User: An arginine on one of the target's strands stands out at this site, with several antibody loops gathered around it. The target is a ribonuclease P protein subunit from Candidatus Parvarchaeota, possibly one domain of it, and the binder is an antibody Fv.

Target: MLIGKEVYIVDLNMKGKVVDETKNTLLLETEKGRKKVIKAGRKIIIYLNGKEIRIRGDELNLRPWEYAIR

Starting design: VH: EVQLLESGGGVVQPGGSLRLSCAASGFTSDDIKMNWVRQAPGRGLEWVSAIVWFVGLTYYADSVKGRFTISRDNSKNTLYLQMNSLRAEDTAVYYCAKDEHDRDSDNRAEIMLYWGQGTLVTVSS VL: DIVMTQSPLSLPVTPGEPASISCRSSQSLEYPFMWMQVDWYLQKPGQSPQLLIYLVDDRLSGVPDRFSGSGSGTDFTLKISRVEAEDVGVYYCMQALNGLYTFGQGTRLEIK

Predicted structure:
């Protein structure tokens, strides 16, 4: 879903590209290697279509633009 | 200790150009976003432009879009604002401002925490 | 663009009295999927702006606790419980919904 997107995890001061995503985690490729991030409680900026999308990590799975809730 | 120092302001005729610089030093965290904010004499603050360095994304207020270009030179740790087709309404003190977080807080946010002292641009016939 | 409208634009206050500054956005800044960031700045005479409050109600470390923020939706407020002479200046709210920042027009706080 977010695979291939550039993100900034504000709470962790961590930037990288998403290489995998689970229900509860993101796996980021960073300059310091791969880092697993728990979504819950995070302020996340997604850089998509030339814009910043400022989303809470708790809400990543409930994106209405993708699908009905699964 | 983060320090920001603007330069390049001056008097220019309408239609002219100027390039502003902001020299940055003392950075200890990642550079995510840097901004230009201006303030016309006796007026309020107006955000002008920002750059998100690691994704190469630039933003502009509608009032300057197509006339101003923000850029950064990492080798010199310097932020630039190229201002073309200047108008009288561009007369202002121009600040550079760096997003950072409150290191003494558990609830982090990217906030315009560090500001330079500003450089004056006057567009006058 | 999101417009931030401040009220009042001029605020004379007697030292020791409370002050309240309102900021209203042209659209809701409260979305179920997003965090809400509204920040407050003070510009003292002859100085660059300085941050006071971020994320609506979080006080920057080192800012006196007489400053507080609140709000939701379209309505946001900065309160000063007891105004001191050093609080003189212009107060700005700012929103950061889409990474495009917009300031209110400013509220000038003066001592009567």
């Amino acid at each position: 879903m977010l695979i291939g997107k550039e993100v900034y995890i504000v709470d962790l001061n961590m930037k990288g590209k998403v290489v995998d995503e689970t229900k509860n985690t993101l796996l980021l490729e960073t300059e310091k290697g791969r880092k697993k991030v728990i979504k819950a409680g995070r302020k996340i900026i997604i850089y998509l279509n030339g814009k910043e999308i400022r989303i809470r990590g708790d809400e990543l799975n409930l994106r209405p633009w993708e699908y009905a809730i699964r | 200790e983060v320090q920001l120092l603007e330069s390049g302001g001056g008097v220019v005729q309408p239609g002219g150009s100027l390039r502003l610089s902001c020299a940055a030093s003392g950075f200890t965290s990642d550079d995510i976003k840097m901004n230009w904010v201006r303030q016309a004499p006796g007026r309020g603050l107006e955000w002008v432009s920002a750059i998100v360095w690691f994704v190469g994304l630039t933003y502009y207020a509608d009032s300057v879009k197509g006339r101003f270009t923000i850029s950064r030179d990492n080798s010199k740790n310097t932020l630039y604002l190229q201002m073309n087709s200047l108008r009288a309404e561009d007369t202002a003190v121009y600040y550079c401002a760096k997003d950072e977080h409150d290191r003494d807080s558990d609830n982090r946010a990217e906030i315009m925490l560090y500001w330079g002292q500003g450089t004056l641009v006057t567009v006058s016939s | 663009d999101i417009v931030m409208t401040q009220s009042p634009l001029s605020l004379p206050v007697t030292p020791g009295e409370p002050a309240s500054i309102s900021c209203r956005s042209s659209q809701s800044l409260e979305y179920p999927f997003m965090w809400m960031q509204v920040d407050w700045y003070l510009q003292k005479p002859g100085q660059s702006p300085q941050l006071l409050i971020y994320l609506v109600d979080d006080r920057l470390s080192g800012v006196p606790d007489r400053f507080s923020g609140s709000g939701s939706g379209t309505d946001f407020t900065l309160k000063i419980s007891r105004v001191e002479a050093e609080d003189v200046g212009v107060y700005y709210c700012m929103q950061a919904l889409n990474g495009l920042y917009t300031f209110g027009q400013g509220t000038r706080l003066e001592i009567k």

How do they meet?

Expert: All structures and binding outcomes here are in silico predictions, not measurements. Numbering is sequential along each chain. Binder residues are marked heavy or light, and unmarked residues are the target's.

That arginine, R54, hydrogen-bonds to light Q37 and the backbone of light A96, and lies against light M34 and light W35. Nearby, heavy K33 forms a salt bridge with E52, while CDR-H2 covers Y47 and CDR-H3 reaches Y8, D11 and K43. Each candidate is compared with the parent sequence, the best design so far.

User: Is heavy K33->R + heavy H101->P + heavy E110->L favourable or unfavourable for binding?

Expert: Favourable, as predicted, and it becomes the parent sequence. Heavy R33 keeps the E52 salt bridge, and heavy P101 settles against N13. Heavy L110 gives up a hydrogen bond to Y8 but still lies against it, plausibly a good setting for leucine. Light Y101 replaces light Q37 in bonding to R54. No single edit can be credited.

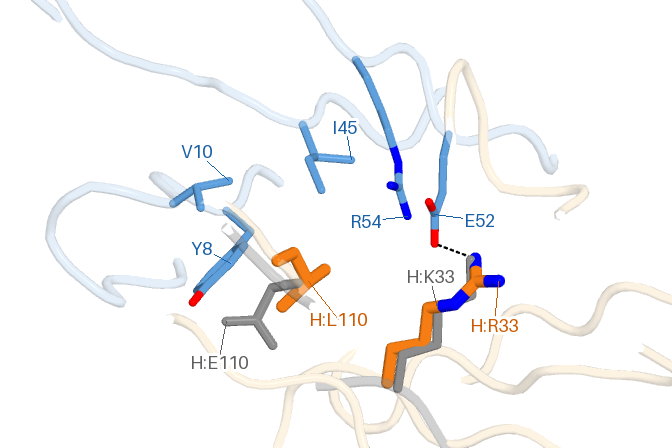
Heavy E110->L and heavy K33->R near Y8, E52 and R54, with old side chains gray, new ones orange and target residues blue. Dashes in these pictures mark polar contacts in a single prediction; the text follows the consensus of the predictions, so the two can differ.

User: Claim: heavy D104->G + heavy R108->P + light F33->Y binds better than the parent sequence. Agree or disagree?

Expert: Agree, it is predicted to bind better, and the edits carry forward. Light Y33 keeps I55, E59 and the backbone bond to R56, and trades E66 for P64 and A68. Heavy P108 loses a hydrogen bond to D11 but still touches it and bonds to K43 through its backbone. Heavy position 104 makes no lasting contact either way.

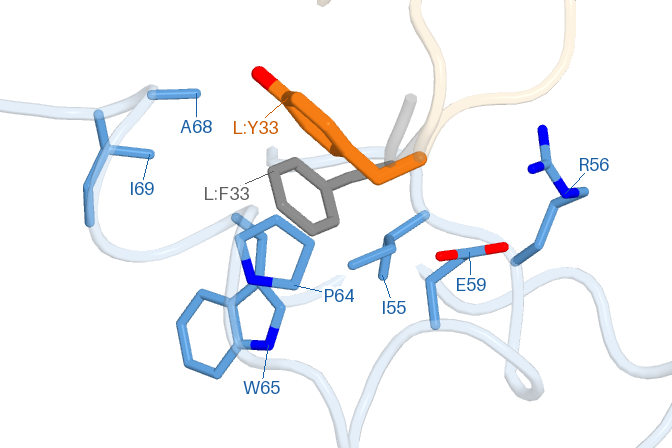
Light F33->Y beside I55, E59, P64 and A68.

User: Would heavy A109->M + light Y33->F hurt the binder's grip?

Expert: Yes, predicted binding weakens, so the parent sequence stays. Heavy M109 reaches K43 and R54, where alanine only grazed V10, while light F33 exchanges I55 and A68 for L62. Light M34 also leaves R54. Crowding by methionine or loss of the tyrosine hydroxyl could be responsible.

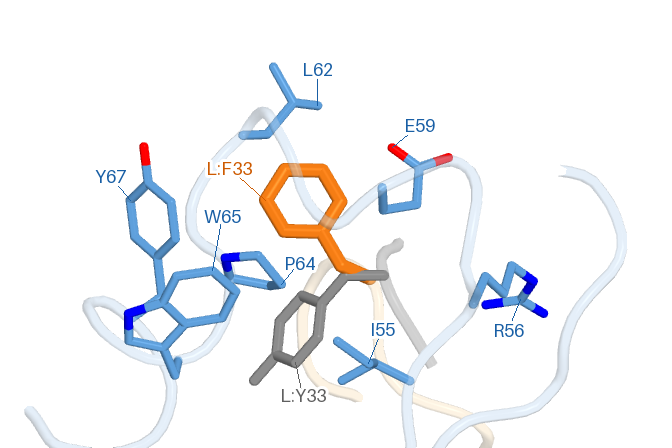
Light Y33->F beside I55, E59, L62 and P64.

User: If light W35->F + light N98->D were made, would it lose grip?

Expert: Yes, its modelled grip loosens, and it is set aside. Light F35 gains a backbone bond to R54 but no longer reaches I44 and I45, suggesting that the smaller ring covers this nonpolar patch less well. Light D98, like the asparagine, only brushes E52.

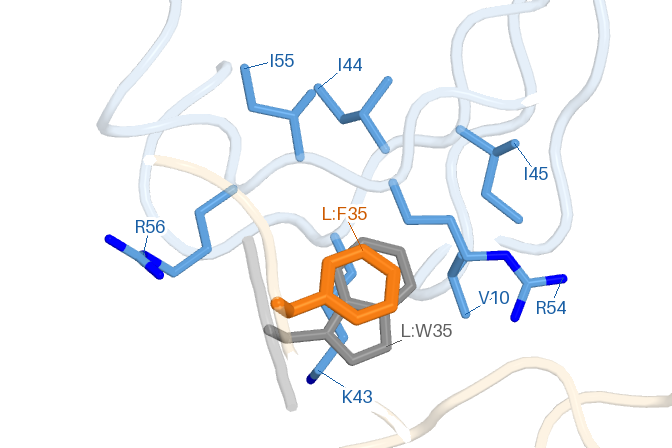
Light W35->F among K43, I44, I45, R54 and I55.

User: State whether heavy R33->M + heavy R103->Q + heavy A109->S is favourable or unfavourable.

Expert: Strongly unfavourable in the prediction, and it is dropped. The candidate cannot be placed reliably on the target, so its contacts are unknown. Methionine cannot keep heavy R33's salt bridge with E52, a plausible cause given that the other replaced residues hardly meet the target.

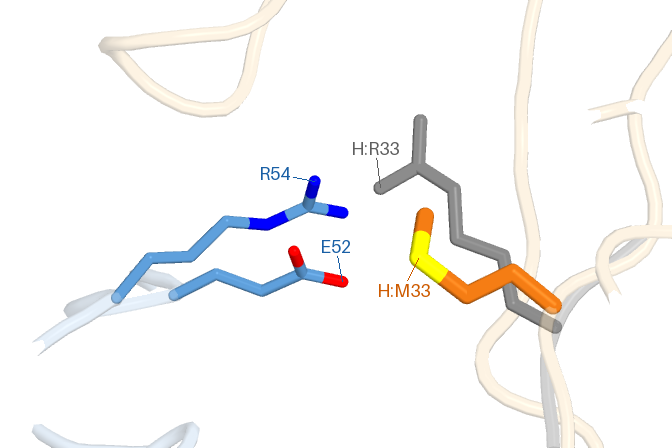
Heavy R33->M near E52 and R54, with the candidate laid onto the parent sequence's pose.

User: Claim: heavy A109->S + light N98->W is a better binder than the parent sequence. Do you agree?

Expert: Agree, computed binding improves, and this is the new parent sequence. Where asparagine only skimmed E52, light W98 lies against K51 and I53 and pairs backbone to backbone with E52. Light W35 pairs likewise with R54, so the new ring may help seat the light chain along this strand. Heavy S109 stays at the fringe of V10.

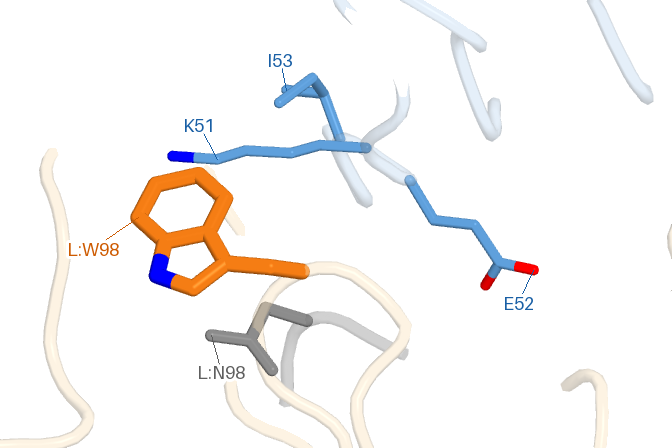
Light N98->W beside K51, E52 and I53.

User: Would heavy F54->D + heavy P108->H + light Y33->R hurt the grip?

Expert: Yes, binding is expected to weaken, and the edits are not kept. Heavy D54 loses the ring's contacts with V7, K15 and Y47 and puts a negative charge near E31, both probably costly. Heavy H108 and light R33 retain their predecessors' contacts.

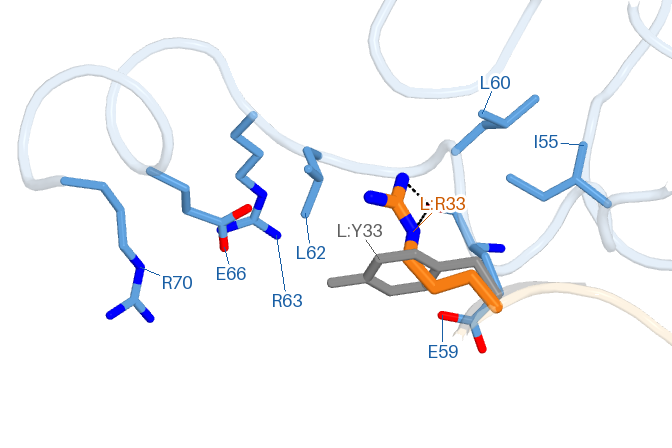
Light Y33->R near I55 and E59.

User: If heavy V55->L + heavy P101->Y + heavy N107->E were made, would it lose grip?

Expert: Yes, its predicted grip loosens, so the parent sequence stands. Heavy Y101 gains contact with V10, D11 and N13, and heavy L55 still meets E6 and Y47. However, heavy E107 loses the hydrogen bond to K43 despite its complementary charge, and packing on V7, G50 and I45 slips elsewhere. Those losses may outweigh the gains.

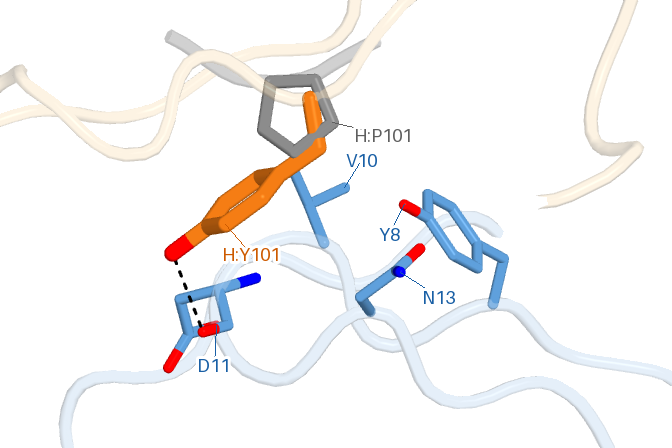
Heavy P101->Y beside Y8, V10, D11 and N13.

User: Is heavy W53->E + heavy V55->A + light Y31->V favourable or unfavourable?

Expert: Favourable for predicted binding, and the edits carry forward. Heavy A55 keeps E6 and Y47 with a smaller side chain, heavy position 53 has no stable contact before or after, and light V31 just grazes A68. The contacts do not explain the gain.

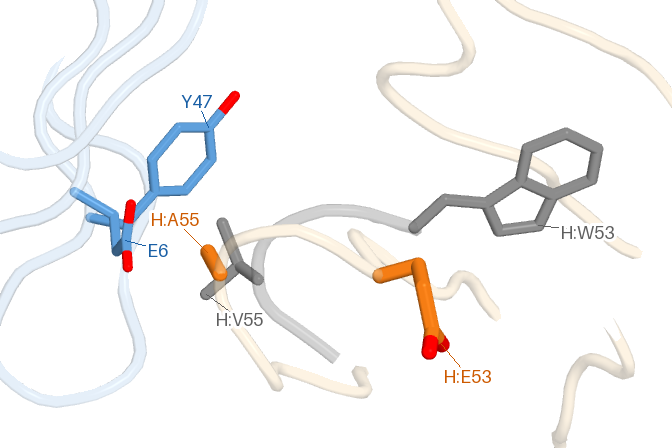
Heavy V55->A and heavy W53->E, shown with E6 and Y47.

User: Claim: heavy N107->S + heavy P108->Y + light Y33->L beats the parent sequence. Agree or disagree?

Expert: Disagree; it is modelled to bind worse and is discarded. In the current parent sequence, light Y33 spreads across I55, E59, R63, P64, W65 and A68. Leucine misses P64, W65 and A68, which suggests that this surface suits a broad ring. Heavy S107 bonds to K43 through its backbone instead of its side chain, and heavy Y108 loses V10.

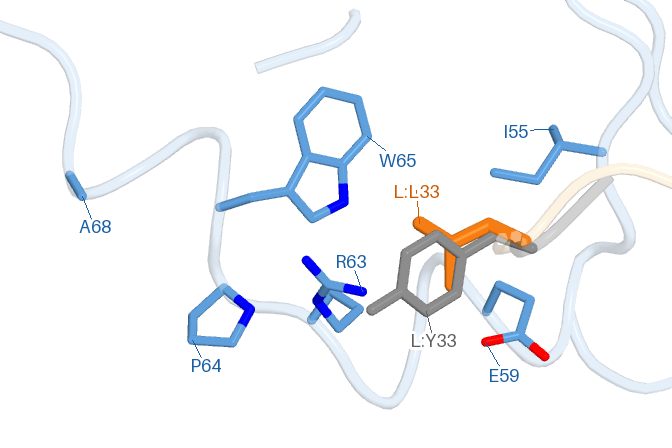
Light Y33->L beside I55, E59, R63, P64, W65 and A68.

User: Would heavy I32->L + heavy S109->V + light A96->S hurt the grip?

Expert: Yes, computed binding weakens, so nothing carries forward. Heavy L32 keeps Y8 but loses K15, and the backbone bond from heavy D31 to K15 goes too. Heavy V109 gains K43 and light S96 bonds to R54, apparently without compensating. Isoleucine's branching may fit better between Y8 and K15.

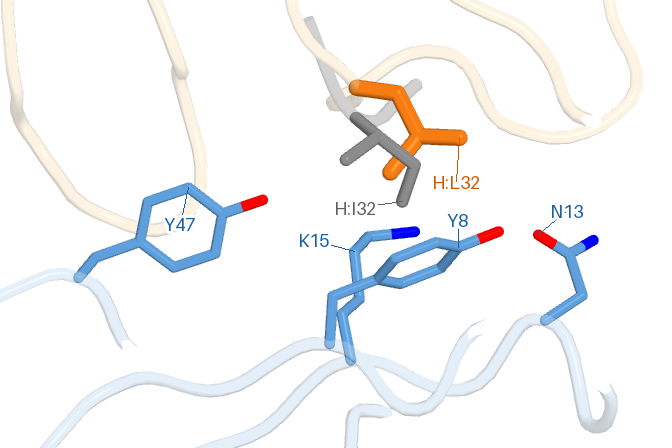
Heavy I32->L near Y8 and K15.

User: If heavy A55->G + light Y101->H were made, would it lose grip?

Expert: Yes, its predicted grip loosens greatly, and it is rejected. Heavy G55 gains a backbone bond to E6 but has no side chain to rest on E6 and Y47, and may make the loop more flexible. The shorter light H101 loses tyrosine's hydrogen bond to R54. Either edit could dominate.

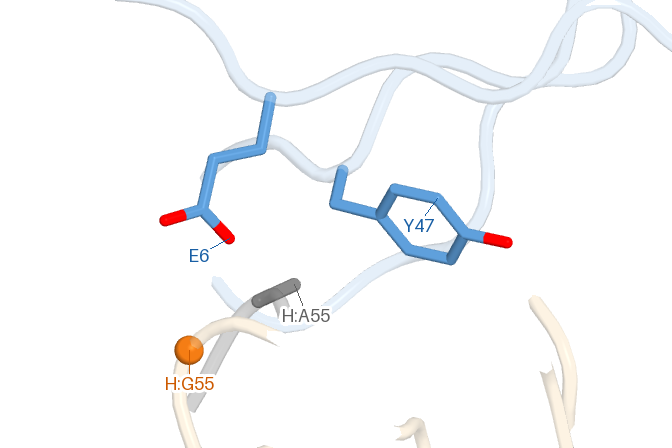
Heavy A55->G beside E6 and Y47.

User: State whether heavy I32->L + heavy F54->Y is favourable or unfavourable.

Expert: Unfavourable for modelled binding, leaving the parent sequence unchanged. Heavy L32 again loses K15, while heavy D31 swaps its backbone bond to K15 for a salt bridge and comes near the like-charged E31. Heavy Y54 adds a hydrogen bond to Y47 but leaves E6 and V7. The new polar contacts seem not to repay the lost packing.

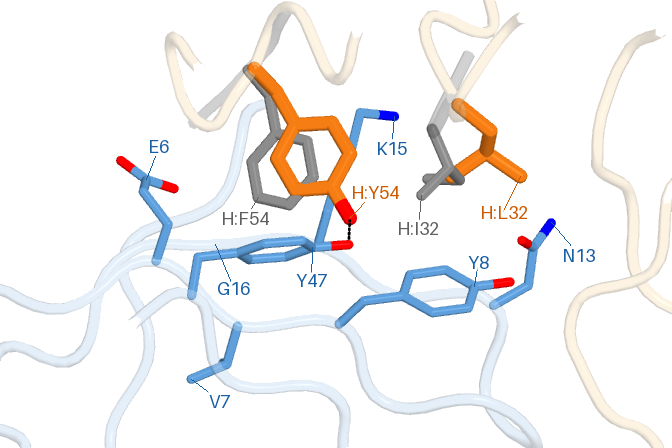
Heavy F54->Y and heavy I32->L among E6, V7, Y8, K15 and Y47.

User: Claim: heavy S109->D + light L55->M + light Y101->M binds better than the parent sequence. Agree or disagree?

Expert: Disagree; it is predicted to bind far worse and is dropped. Light M101 cannot replace tyrosine's hydrogen bond to R54, and light Q37 loses its bond there too, although the light A96 backbone gains one. Light M55 settles against K43, and heavy D109 remains peripheral. Disrupted bonding around R54 is a likely contributor.

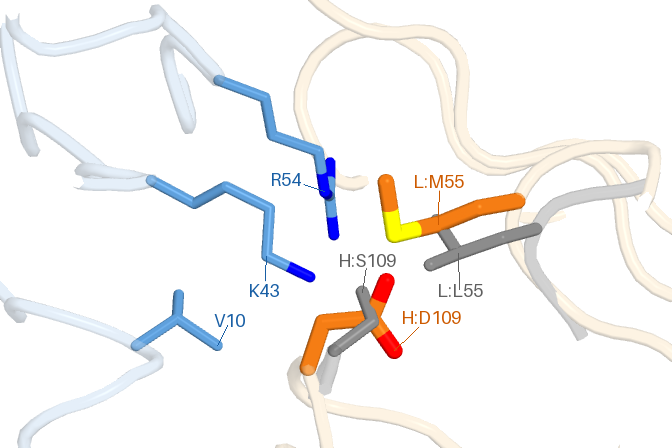
Heavy S109->D and light L55->M near V10, K43 and R54.

User: Would heavy F54->N + heavy R103->K + light P32->R hurt the grip?

Expert: Yes, weaker binding is expected, and the parent sequence stays. Heavy N54 keeps only K15, giving up E6, V7 and Y47, which again points to a need for the nonpolar ring. Heavy K103 and light R32 lose marginal contacts with N13 and A68, respectively.

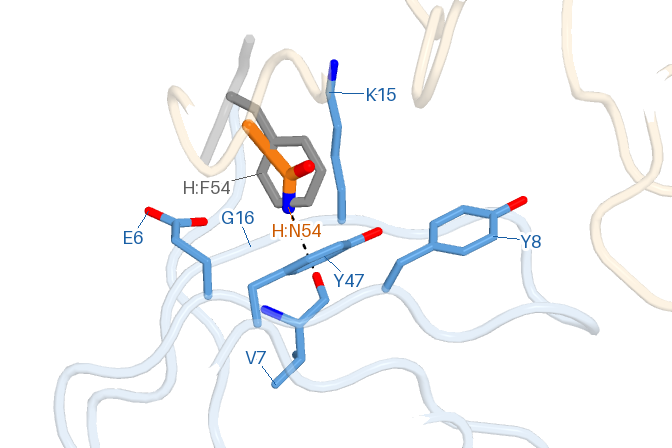
Heavy F54->N beside E6, V7, K15 and Y47.

User: If heavy D31->S + light W35->F + light W98->E were made, would it lose grip?

Expert: Yes, its computed grip loosens greatly, and it is not kept. Light E98 gains a salt bridge with K51 but loses I53 and I69. Heavy S31 and light F35 preserve the earlier contacts, so lost nonpolar packing at light position 98 is the clearest suspect, though the smaller ring of light F35 may also matter.

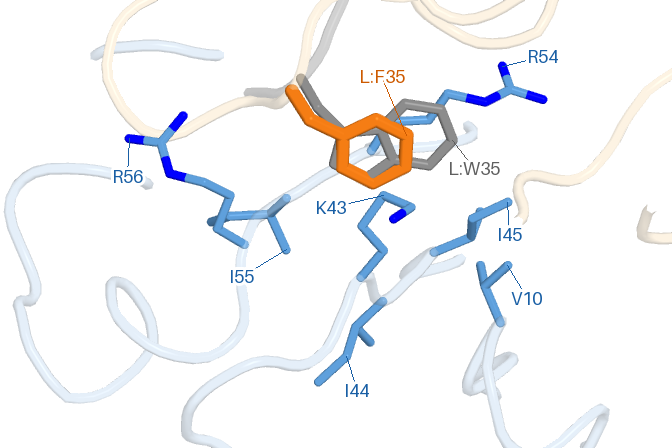
Light W35->F beside K43, R54 and I55.

User: Which design is best overall?

Expert: It combines heavy K33->R + heavy W53->E + heavy V55->A + heavy H101->P + heavy D104->G + heavy R108->P + heavy A109->S + heavy E110->L + light Y31->V + light F33->Y + light N98->W. It is predicted to bind far better than the start, with a confidently modelled interface.

Final design: VH: EVQLLESGGGVVQPGGSLRLSCAASGFTSDDIRMNWVRQAPGRGLEWVSAIVEFAGLTYYADSVKGRFTISRDNSKNTLYLQMNSLRAEDTAVYYCAKDEPDRGSDNPSLIMLYWGQGTLVTVSS VL: DIVMTQSPLSLPVTPGEPASISCRSSQSLEVPYMWMQVDWYLQKPGQSPQLLIYLVDDRLSGVPDRFSGSGSGTDFTLKISRVEAEDVGVYYCMQALWGLYTFGQGTRLEIK

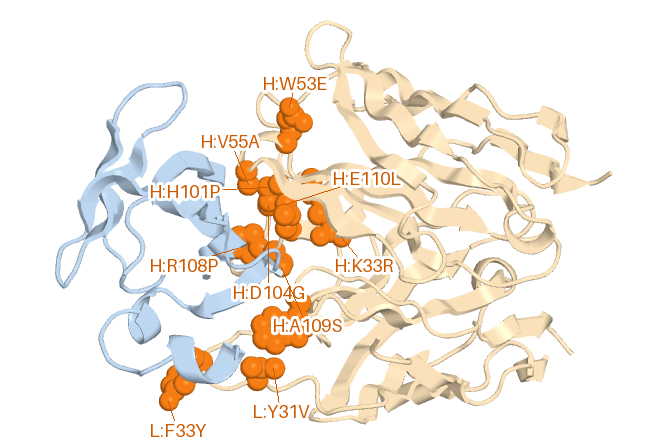
The whole final complex, with the target pale blue, the binder pale orange and side chains that differ from the start as orange spheres.

User: What does this target want from a binder?

Expert: Because the edits come in groups, preferences at single positions are inferences. Along the strand from K51 to I55, the predictions favour large rings and backbone pairing, supplied by light W35 and light W98. They also favour polar partners for that strand's charges: a positive side chain such as heavy R33 for E52, and hydrogen bonds from light Y101 and light Q37 to R54. Beside the strand, light Y33 provides a broad ring for the surface around P64 and A68.

Around Y8, K15 and Y47, they favour closely fitted nonpolar side chains: heavy I32, heavy F54, heavy L110 and the small heavy A55. At K43, they favour keeping the hydrogen bonds from heavy N107 and the heavy P108 backbone.

The predictions argue against polar replacements for heavy F54, leucine for heavy I32, glycine for heavy A55, shrinking the light chain's contacting rings, and removing the partners of E52 or R54. An added hydrogen bond or salt bridge is generally a poor trade here when it costs nonpolar packing.